# Side-chain swaps in a minibinder against a Paenibacillus larvae chitinase

The starting design is a 64-residue minibinder that lays its third strand alongside a strand of the target, a chitinase from Paenibacillus larvae. Its second helix rests against a neighbouring target helix. All structures and binding effects here are model predictions, and experiments might show something different.

Target sequence: MITMGPGEYTNHQSAVYKNPDDPNPPDIADNFNIDATAAKFEQLGVPKEKIIIGTPYYSRGWMGVDDKTGTNGMFAKAVPGPSKGPCGIWDDASQGECGGQNPFYYIKSNMETNSSFVKYRDPASKAPWLYSRSKKEMYTYEDEESLAFKADYINSKGYGGAIIWELSGDAPSKGSTLTTILYNKLLAGK

Starting binder: MDVFEELRRFLSDEEGEDIVELLEEMEEKYEVEVEREDDDGYMIKIRSNNRILILTFRRRLFGS

Predicted starting complex, target first:
Amino acid sequence: MITMGPGEYTNHQSAVYKNPDDPNPPDIADNFNIDATAAKFEQLGVPKEKIIIGTPYYSRGWMGVDDKTGTNGMFAKAVPGPSKGPCGIWDDASQGECGGQNPFYYIKSNMETNSSFVKYRDPASKAPWLYSRSKKEMYTYEDEESLAFKADYINSKGYGGAIIWELSGDAPSKGSTLTTILYNKLLAGK
Amino acid sequence: MDVFEELRRFLSDEEGEDIVELLEEMEEKYEVEVEREDDDGYMIKIRSNNRILILTFRRRLFGS
């Protein structure tokens, strides 16, 4: 699983493919995605059936996100640091460590429904993000569409499967929406 | 076996009945292995042929 480092600019947490509009230097833009990482494991001789693709059932976030680039909070300047994000319900705020970590069920019921947030989707990876211009907060996560896309990717490459972190982000109140998608695409359909 | 039943209780306490139903369906159809990682964490591995789905689970605790 690929996670965005503590740099000054927002990015996807776990995108399958590079966004062609990513302004980062090539060593980041070309390599900070699942497909590039999996290709390196294949080049090192790892069999496809042993390549397991990770995916989060939670968000990561930045604060102080200024949309001066016109990219709706993506690839935008923000307060740097893995502990300098907004405080999500999965963060340990008592330790001063906030990284915008919210489980999927919270994102769906509390954030996507909040009028201060607008949902965007990367056309290359189908990865979603939320941006609030008023709060200057950006959250990168996975949803039904991005997980279905990622499962199709796993199937098309012949990789071994998926690992998720962590199941309670899909439950308790909304059922097993994400897990059902992965099960249907990776096991039940095969 | 004992670990699997303990996991079901945790999932039910979290109002995760849909997850429990799905896990039970997977247990009937596939090879399911459950490992406890610590007091609050489990790894559920579901295998079919050359395919695997790994579900990690961690019970959240409140600090106070």

The binder's Ile52, Ile54 and Asn-sized neighbour Thr56 form backbone hydrogen bonds along the target's Gly160 to Leu167. Beside this pairing, binder Leu53, Ile46 and Tyr30 gather around the target's Leu187, while binder Ile19 and Phe57 meet the target's Leu167.

Each round makes swaps in the binder and compares the result with the reference, the best design so far.

## Round 1: Ile19Lys/Ile46Val/Phe57Tyr

What follows from a charge in the second helix, a smaller residue in the second strand and a hydroxyl in the third?

Prediction: Binding is reduced. Lys19 gives up isoleucine's contacts with the target's Leu167 and Ser176, and Tyr57 keeps Leu167 but loses Ser168. Val46 still reaches target Leu187. The binder shifts, taking its Leu22 and Glu25 off target Tyr183. No single swap can be blamed.

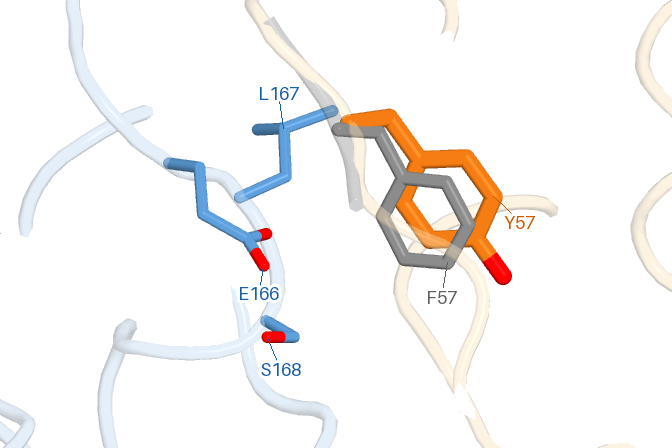
Phe57Tyr beside target Leu167 and Ser168, with the old side chain gray, the new one orange and target residues blue. Here and below, any dashes link polar atoms that lie close in one sampled model; the text follows the consensus of the predictions, so the two can differ.

## Round 2: Asn50Thr/Arg51Pro

How does the binder take threonine and proline at the entrance to its third strand?

Prediction: Affinity falls. Arg51 hydrogen-bonds to the target's Asn155 and the backbone of Tyr159 and Leu186. Proline touches target Leu186 and Lys190 but has no donor, which probably explains the cost. Position 50 only grazes the target either way.

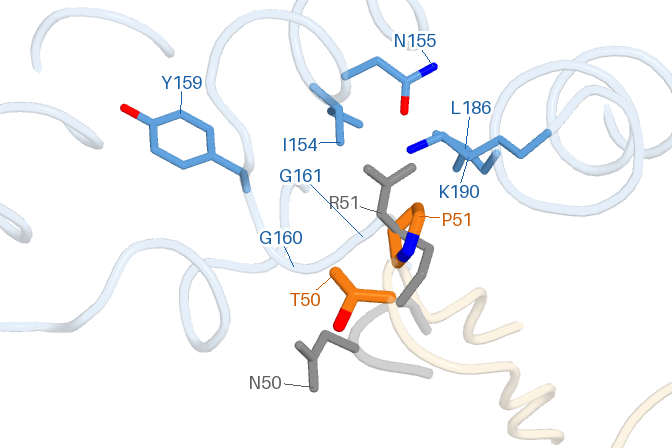
Arg51Pro and Asn50Thr near target Asn155, Tyr159, Leu186 and Lys190.

## Round 3: Glu14Asn/Ile46Leu

What if the first helix loses a charge and a second-strand isoleucine becomes its isomer?

Prediction: The pair impairs binding. Leu46 only brushes the target's Leu187, and binder Tyr30 loses that contact, suggesting that the branching of the side chain matters here. Glu14 has little contact to lose.

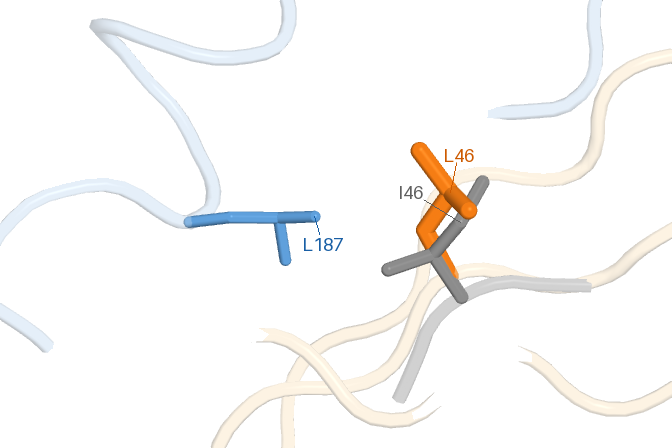
Ile46Leu beside target Leu187.

## Round 4: Ile19Lys/Phe57Tyr/Arg58Ile

How do Lys19 and Tyr57 fare alongside an isoleucine at the end of the third strand?

Prediction: Affinity falls. Ile58 preserves arginine's contacts with the target's Trp165 and Glu166. However, Lys19 finds no stable partner, Tyr57 loses target Ser168, and the binder shifts as in round 1, implicating the swaps the two rounds share.

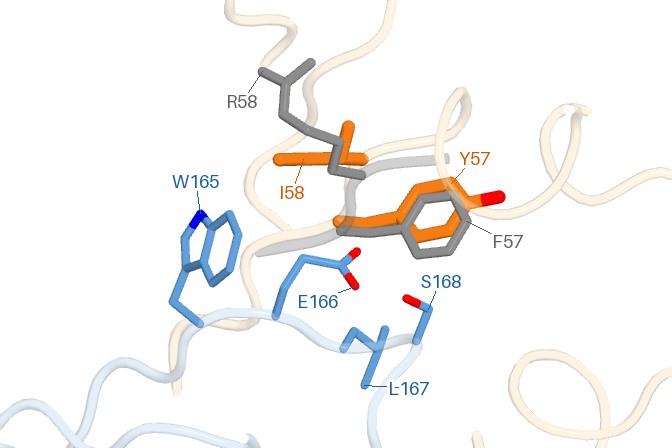
Arg58Ile and Phe57Tyr along target Trp165 to Ser168.

## Round 5: Thr56Asn/Arg58Ile

And if Ile58 comes with an asparagine in the same strand?

Prediction: Binding is improved. Asn56 lets go of the target's Ile163 but retains Trp165 and the backbone bonds to Ile164 and Leu167. Ile58 holds arginine's contacts. Binder Leu61 now settles against target Trp90, Trp165 and Glu166, while binder Arg60 loses Trp90 and its salt bridge to Glu166. That nonpolar packing may outweigh the lost charge pair. Both swaps enter the reference.

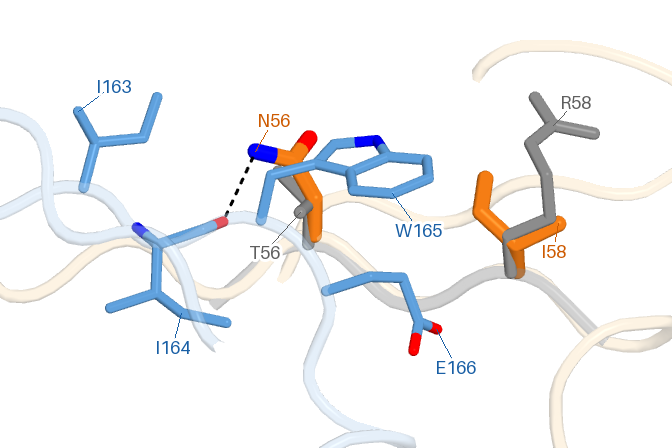
Thr56Asn and Arg58Ile along target Ile163 to Glu166.

## Round 6: Ile19Val/Tyr30Met/Ile46Lys

What comes of a shorter helix residue, a flexible loop residue and a charge in the second strand?

Prediction: Affinity falls sharply, and the binder cannot be placed reliably. In the reference, Ile19 touches the target's Leu167, Tyr30 and Ile46 cover Leu187, and Tyr30 also hydrogen-bonds to that leucine's backbone. Lysine plausibly suits this nonpolar patch poorly, though the other swaps may contribute.

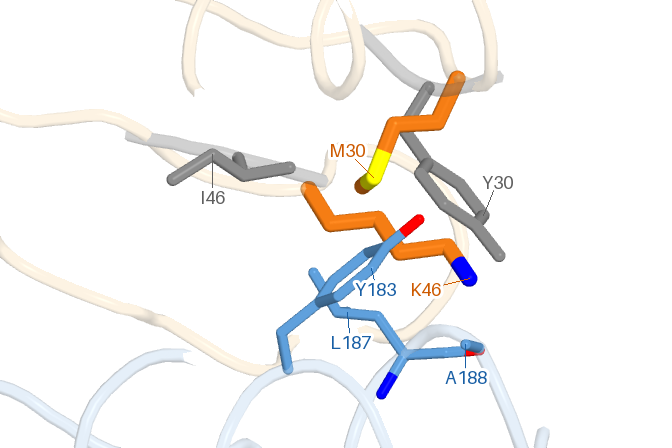
Tyr30Met and Ile46Lys laid onto the earlier pose, near target Tyr183 and Leu187.

## Round 7: Glu25Ile/Tyr30Leu/Leu53Ile

What do branched aliphatic residues do in the second helix, the following loop and the third strand?

Prediction: Binding is greatly reduced. Leu30 still touches the target's Tyr183 and Leu187 but cannot make tyrosine's hydrogen bond. Ile53 loses target Ala162 and Tyr183 while picking up Leu186, so it may fit less well between target strand and helix. Position 25 loses only a faint contact.

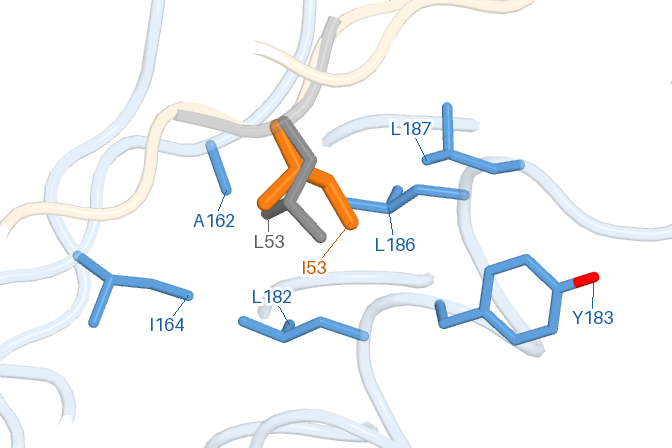
Leu53Ile among target Ala162, Leu182, Tyr183, Leu186 and Leu187.

## Round 8: Gly16Met/Lys29Arg

What if a loop glycine gains a side chain and a helix lysine becomes arginine?

Prediction: The variant is inferior by the score. Met16 adds contact with the target's Pro172, and position 29 stays marginal, but binder Leu53 loses target Tyr183. The contacts give no clear cause.

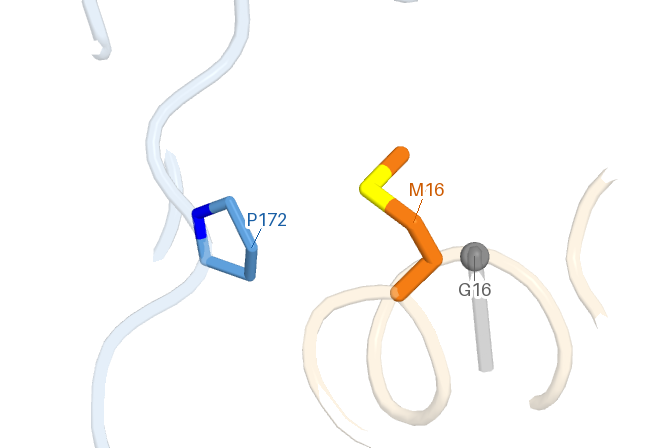
Gly16Met near target Pro172, with the old binder laid onto the new pose.

## Round 9: Ile19Lys/Leu55Ile

How does Lys19 do with a change of branching midway along the third strand?

Prediction: Affinity falls. Lys19 maintains contact with the target's Leu167. Leu55 reaches target Ile164, Leu167 and Thr179, whereas Ile55 reaches only Leu167, making thinner packing the likelier cause.

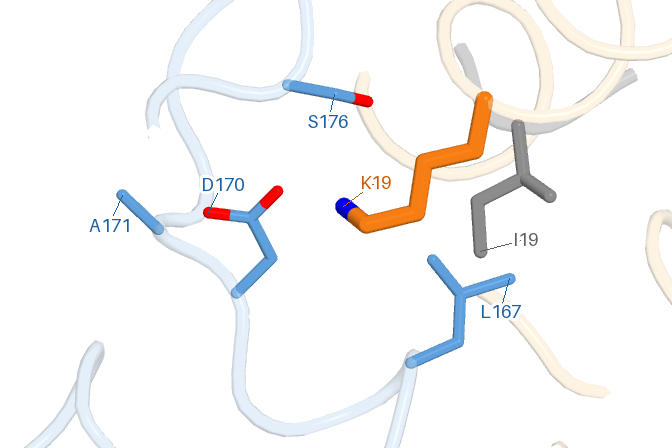
Ile19Lys near target Leu167 and Ser176.

## Round 10: Ile19Lys/Ile46Val/Asn49Pro

What about Lys19 and Val46 with a proline in the loop before the third strand?

Prediction: Affinity rises. Lys19 now lies against the target's Leu167 and hydrogen-bonds to the backbone of Leu167 and Gly175, as suits an amine on a long carbon chain. Val46 retains target Leu187, although binder Arg51 loses it. Pro49 hardly meets the target and may stiffen the loop. Lys19 lacks these bonds in earlier rounds, so its value seems to depend on context. All three swaps join the reference.

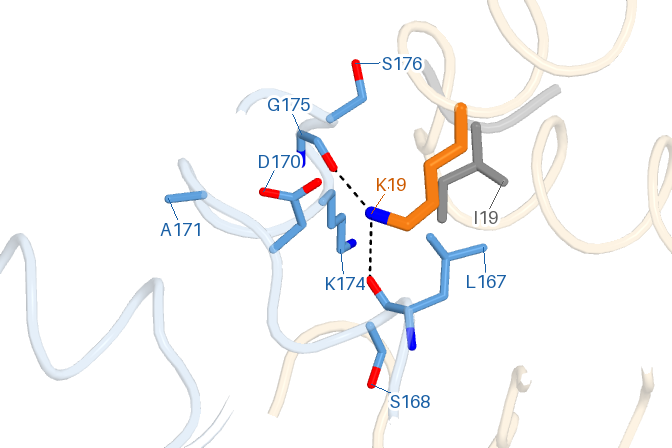
Ile19Lys beside target Leu167 and Gly175.

## Round 11: Lys19Pro/Phe62His

What happens with proline in the second helix and histidine in the tail?

Prediction: Binding is strongly reduced. Pro19 loses all of lysine's contacts and may distort the helix. His62 meets the target's Trp90, leaving Ser168 and Lys174, where phenylalanine sits. Binder Glu14 and Asp18 also release target Lys174 and Gly175.

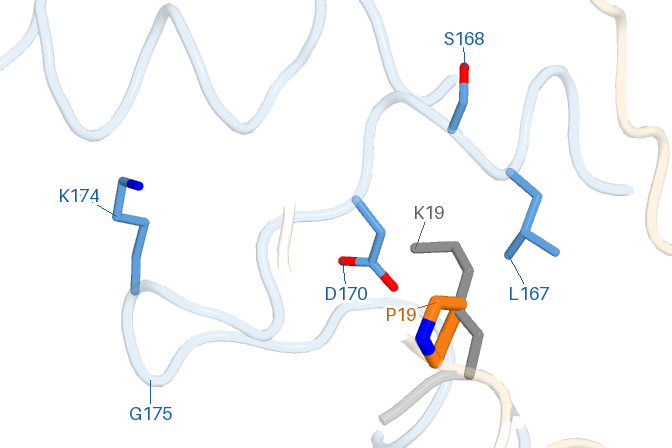
Lys19Pro near target Leu167 and Gly175.

## Round 12: Glu25Asp/Val46Glu/Ser48Lys

How does a shorter helix acid combine with opposite charges in the second strand?

Prediction: The swaps severely impair binding, leaving no dependable pose. In the reference, Glu25 hydrogen-bonds to the target's Tyr183, Val46 touches Leu187 and Ser48 is peripheral. As in round 6, a charge at position 46 is a suspect, though it is never tested alone.

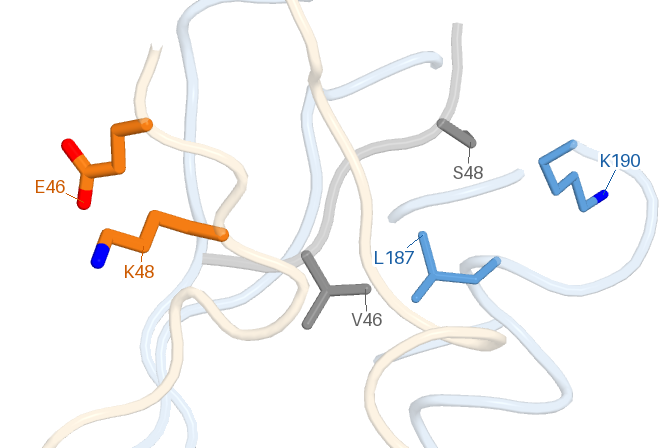
Val46Glu and Ser48Lys laid onto the earlier pose, near target Leu187 and Lys190.

## Round 13: Arg51Tyr/Phe57Tyr

What do tyrosines do near either end of the third strand?

Prediction: Affinity falls. Tyr51 retains the hydrogen bond to the target's Asn155 but loses the one to Tyr159's backbone. Tyr57 keeps phenylalanine's contacts, yet binder Lys19 loses its bond to target Leu167. Either swap could be responsible.

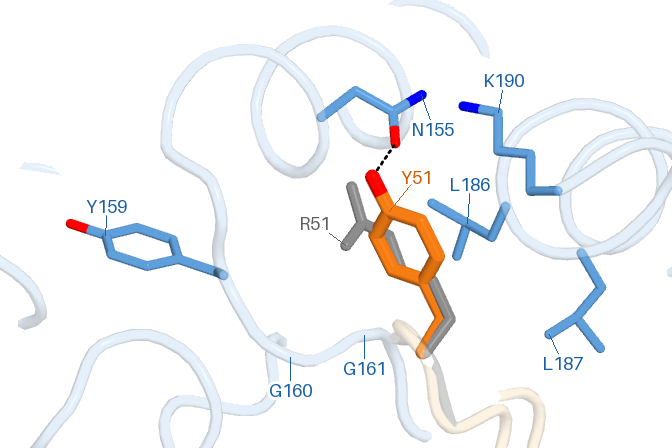
Arg51Tyr near target Asn155, Tyr159, Leu186 and Lys190.

## Round 14: Leu53Ile/Ile54Phe

What if adjacent third-strand residues change, one in shape and one in size?

Prediction: The design is far inferior by the score. Phe54 preserves the strand pairing and adds contact with the target's Ile52. Ile53 leaves target Ala162, Ile164 and Tyr183 for Leu182 and Leu186. The echo of round 7 suggests that leucine's shape matters.

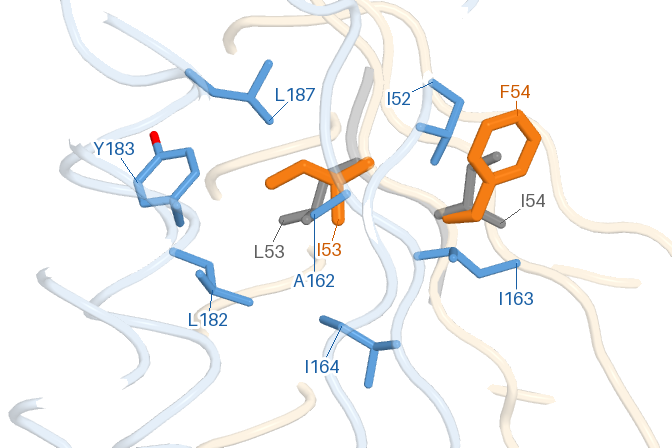
Leu53Ile and Ile54Phe among target Ile52, Ala162, Ile164 and Tyr183.

## Round 15: Asp18Gly/Tyr30Phe

What follows when a helix residue loses its side chain and a loop residue its hydroxyl?

Prediction: Binding is reduced. Phe30 still covers the target's Tyr183 and Leu187 but lacks the hydrogen bond to Leu187's backbone. Gly18 gives up contact with target Gly175 and may loosen the helix.

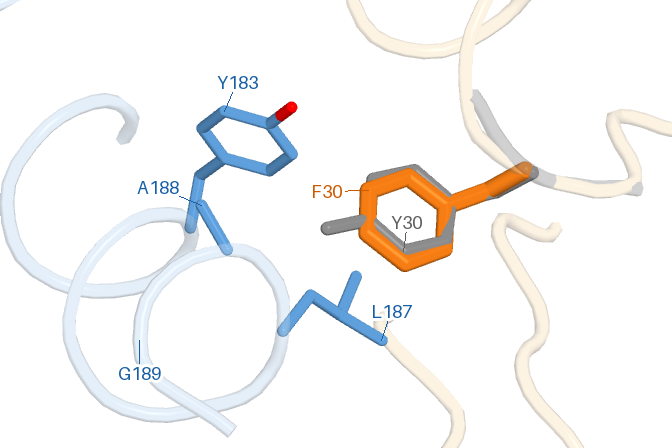
Tyr30Phe beside target Tyr183 and Leu187.

## Round 16: Lys29Arg/Tyr30Phe/Ser64Gln

How does Phe30 fare with arginine next door and glutamine at the C-terminus?

Prediction: Affinity falls. Phe30 again lacks the hydrogen bond, Gln64 loses serine's backbone bond to the target's Tyr105, and Arg29 remains marginal. Tyrosine's hydroxyl seems useful, though no round isolates it.

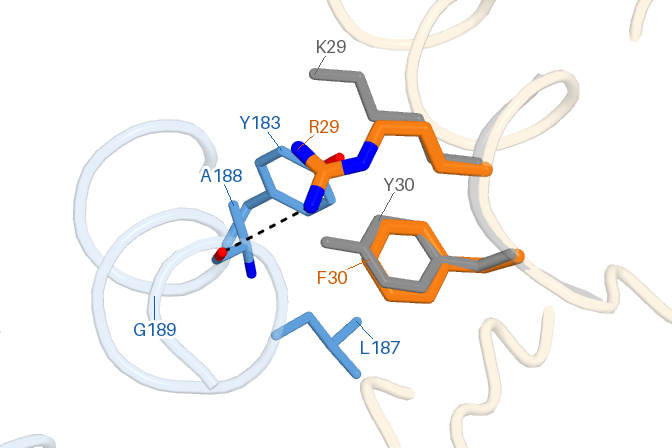
Tyr30Phe and Lys29Arg near target Tyr183, Leu187 and Ala188.

## What this target wants from a binder

The best design comes from round 10 and carries Ile19Lys/Ile46Val/Asn49Pro/Thr56Asn/Arg58Ile. Its interface is modelled with confidence, and its predicted binding is greatly improved over the start.

Final binder: MDVFEELRRFLSDEEGEDKVELLEEMEEKYEVEVEREDDDGYMIKVRSPNRILILNFIRRLFGS

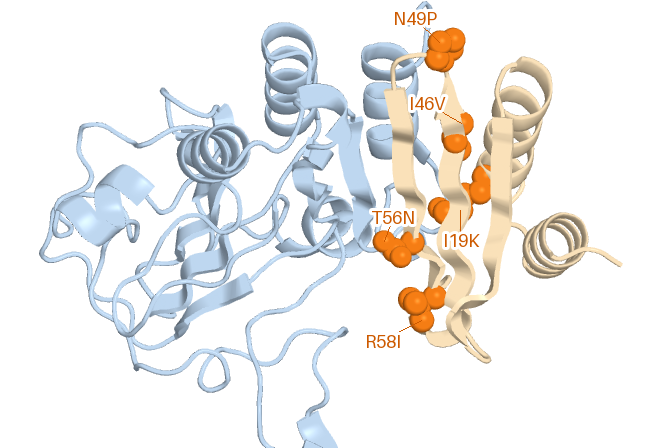
The final complex, with the target pale blue, the binder pale orange and side chains that differ from the start as orange spheres.

The predictions favor a binder strand paired with the target's Gly160 to Leu167, with leucines at binder positions 53 and 55 and phenylalanine at 57. Asn56 with Ile58 suits the stretch beside target Trp165 and Glu166, and Arg51 supplies hydrogen bonds at the other end.

Around the target's Tyr183 and Leu187, they favor a small, branched, nonpolar residue at binder position 46, and tyrosine at 30 for both packing and hydrogen bonding. Lysine suits position 19 when it can reach the backbone of target Leu167 and Gly175.

Judging from combined swaps, the predictions argue against charge at binder position 46, isoleucine at 53 or 55, tyrosine at 57, proline at 19 or 51, and removing the hydroxyl of Tyr30.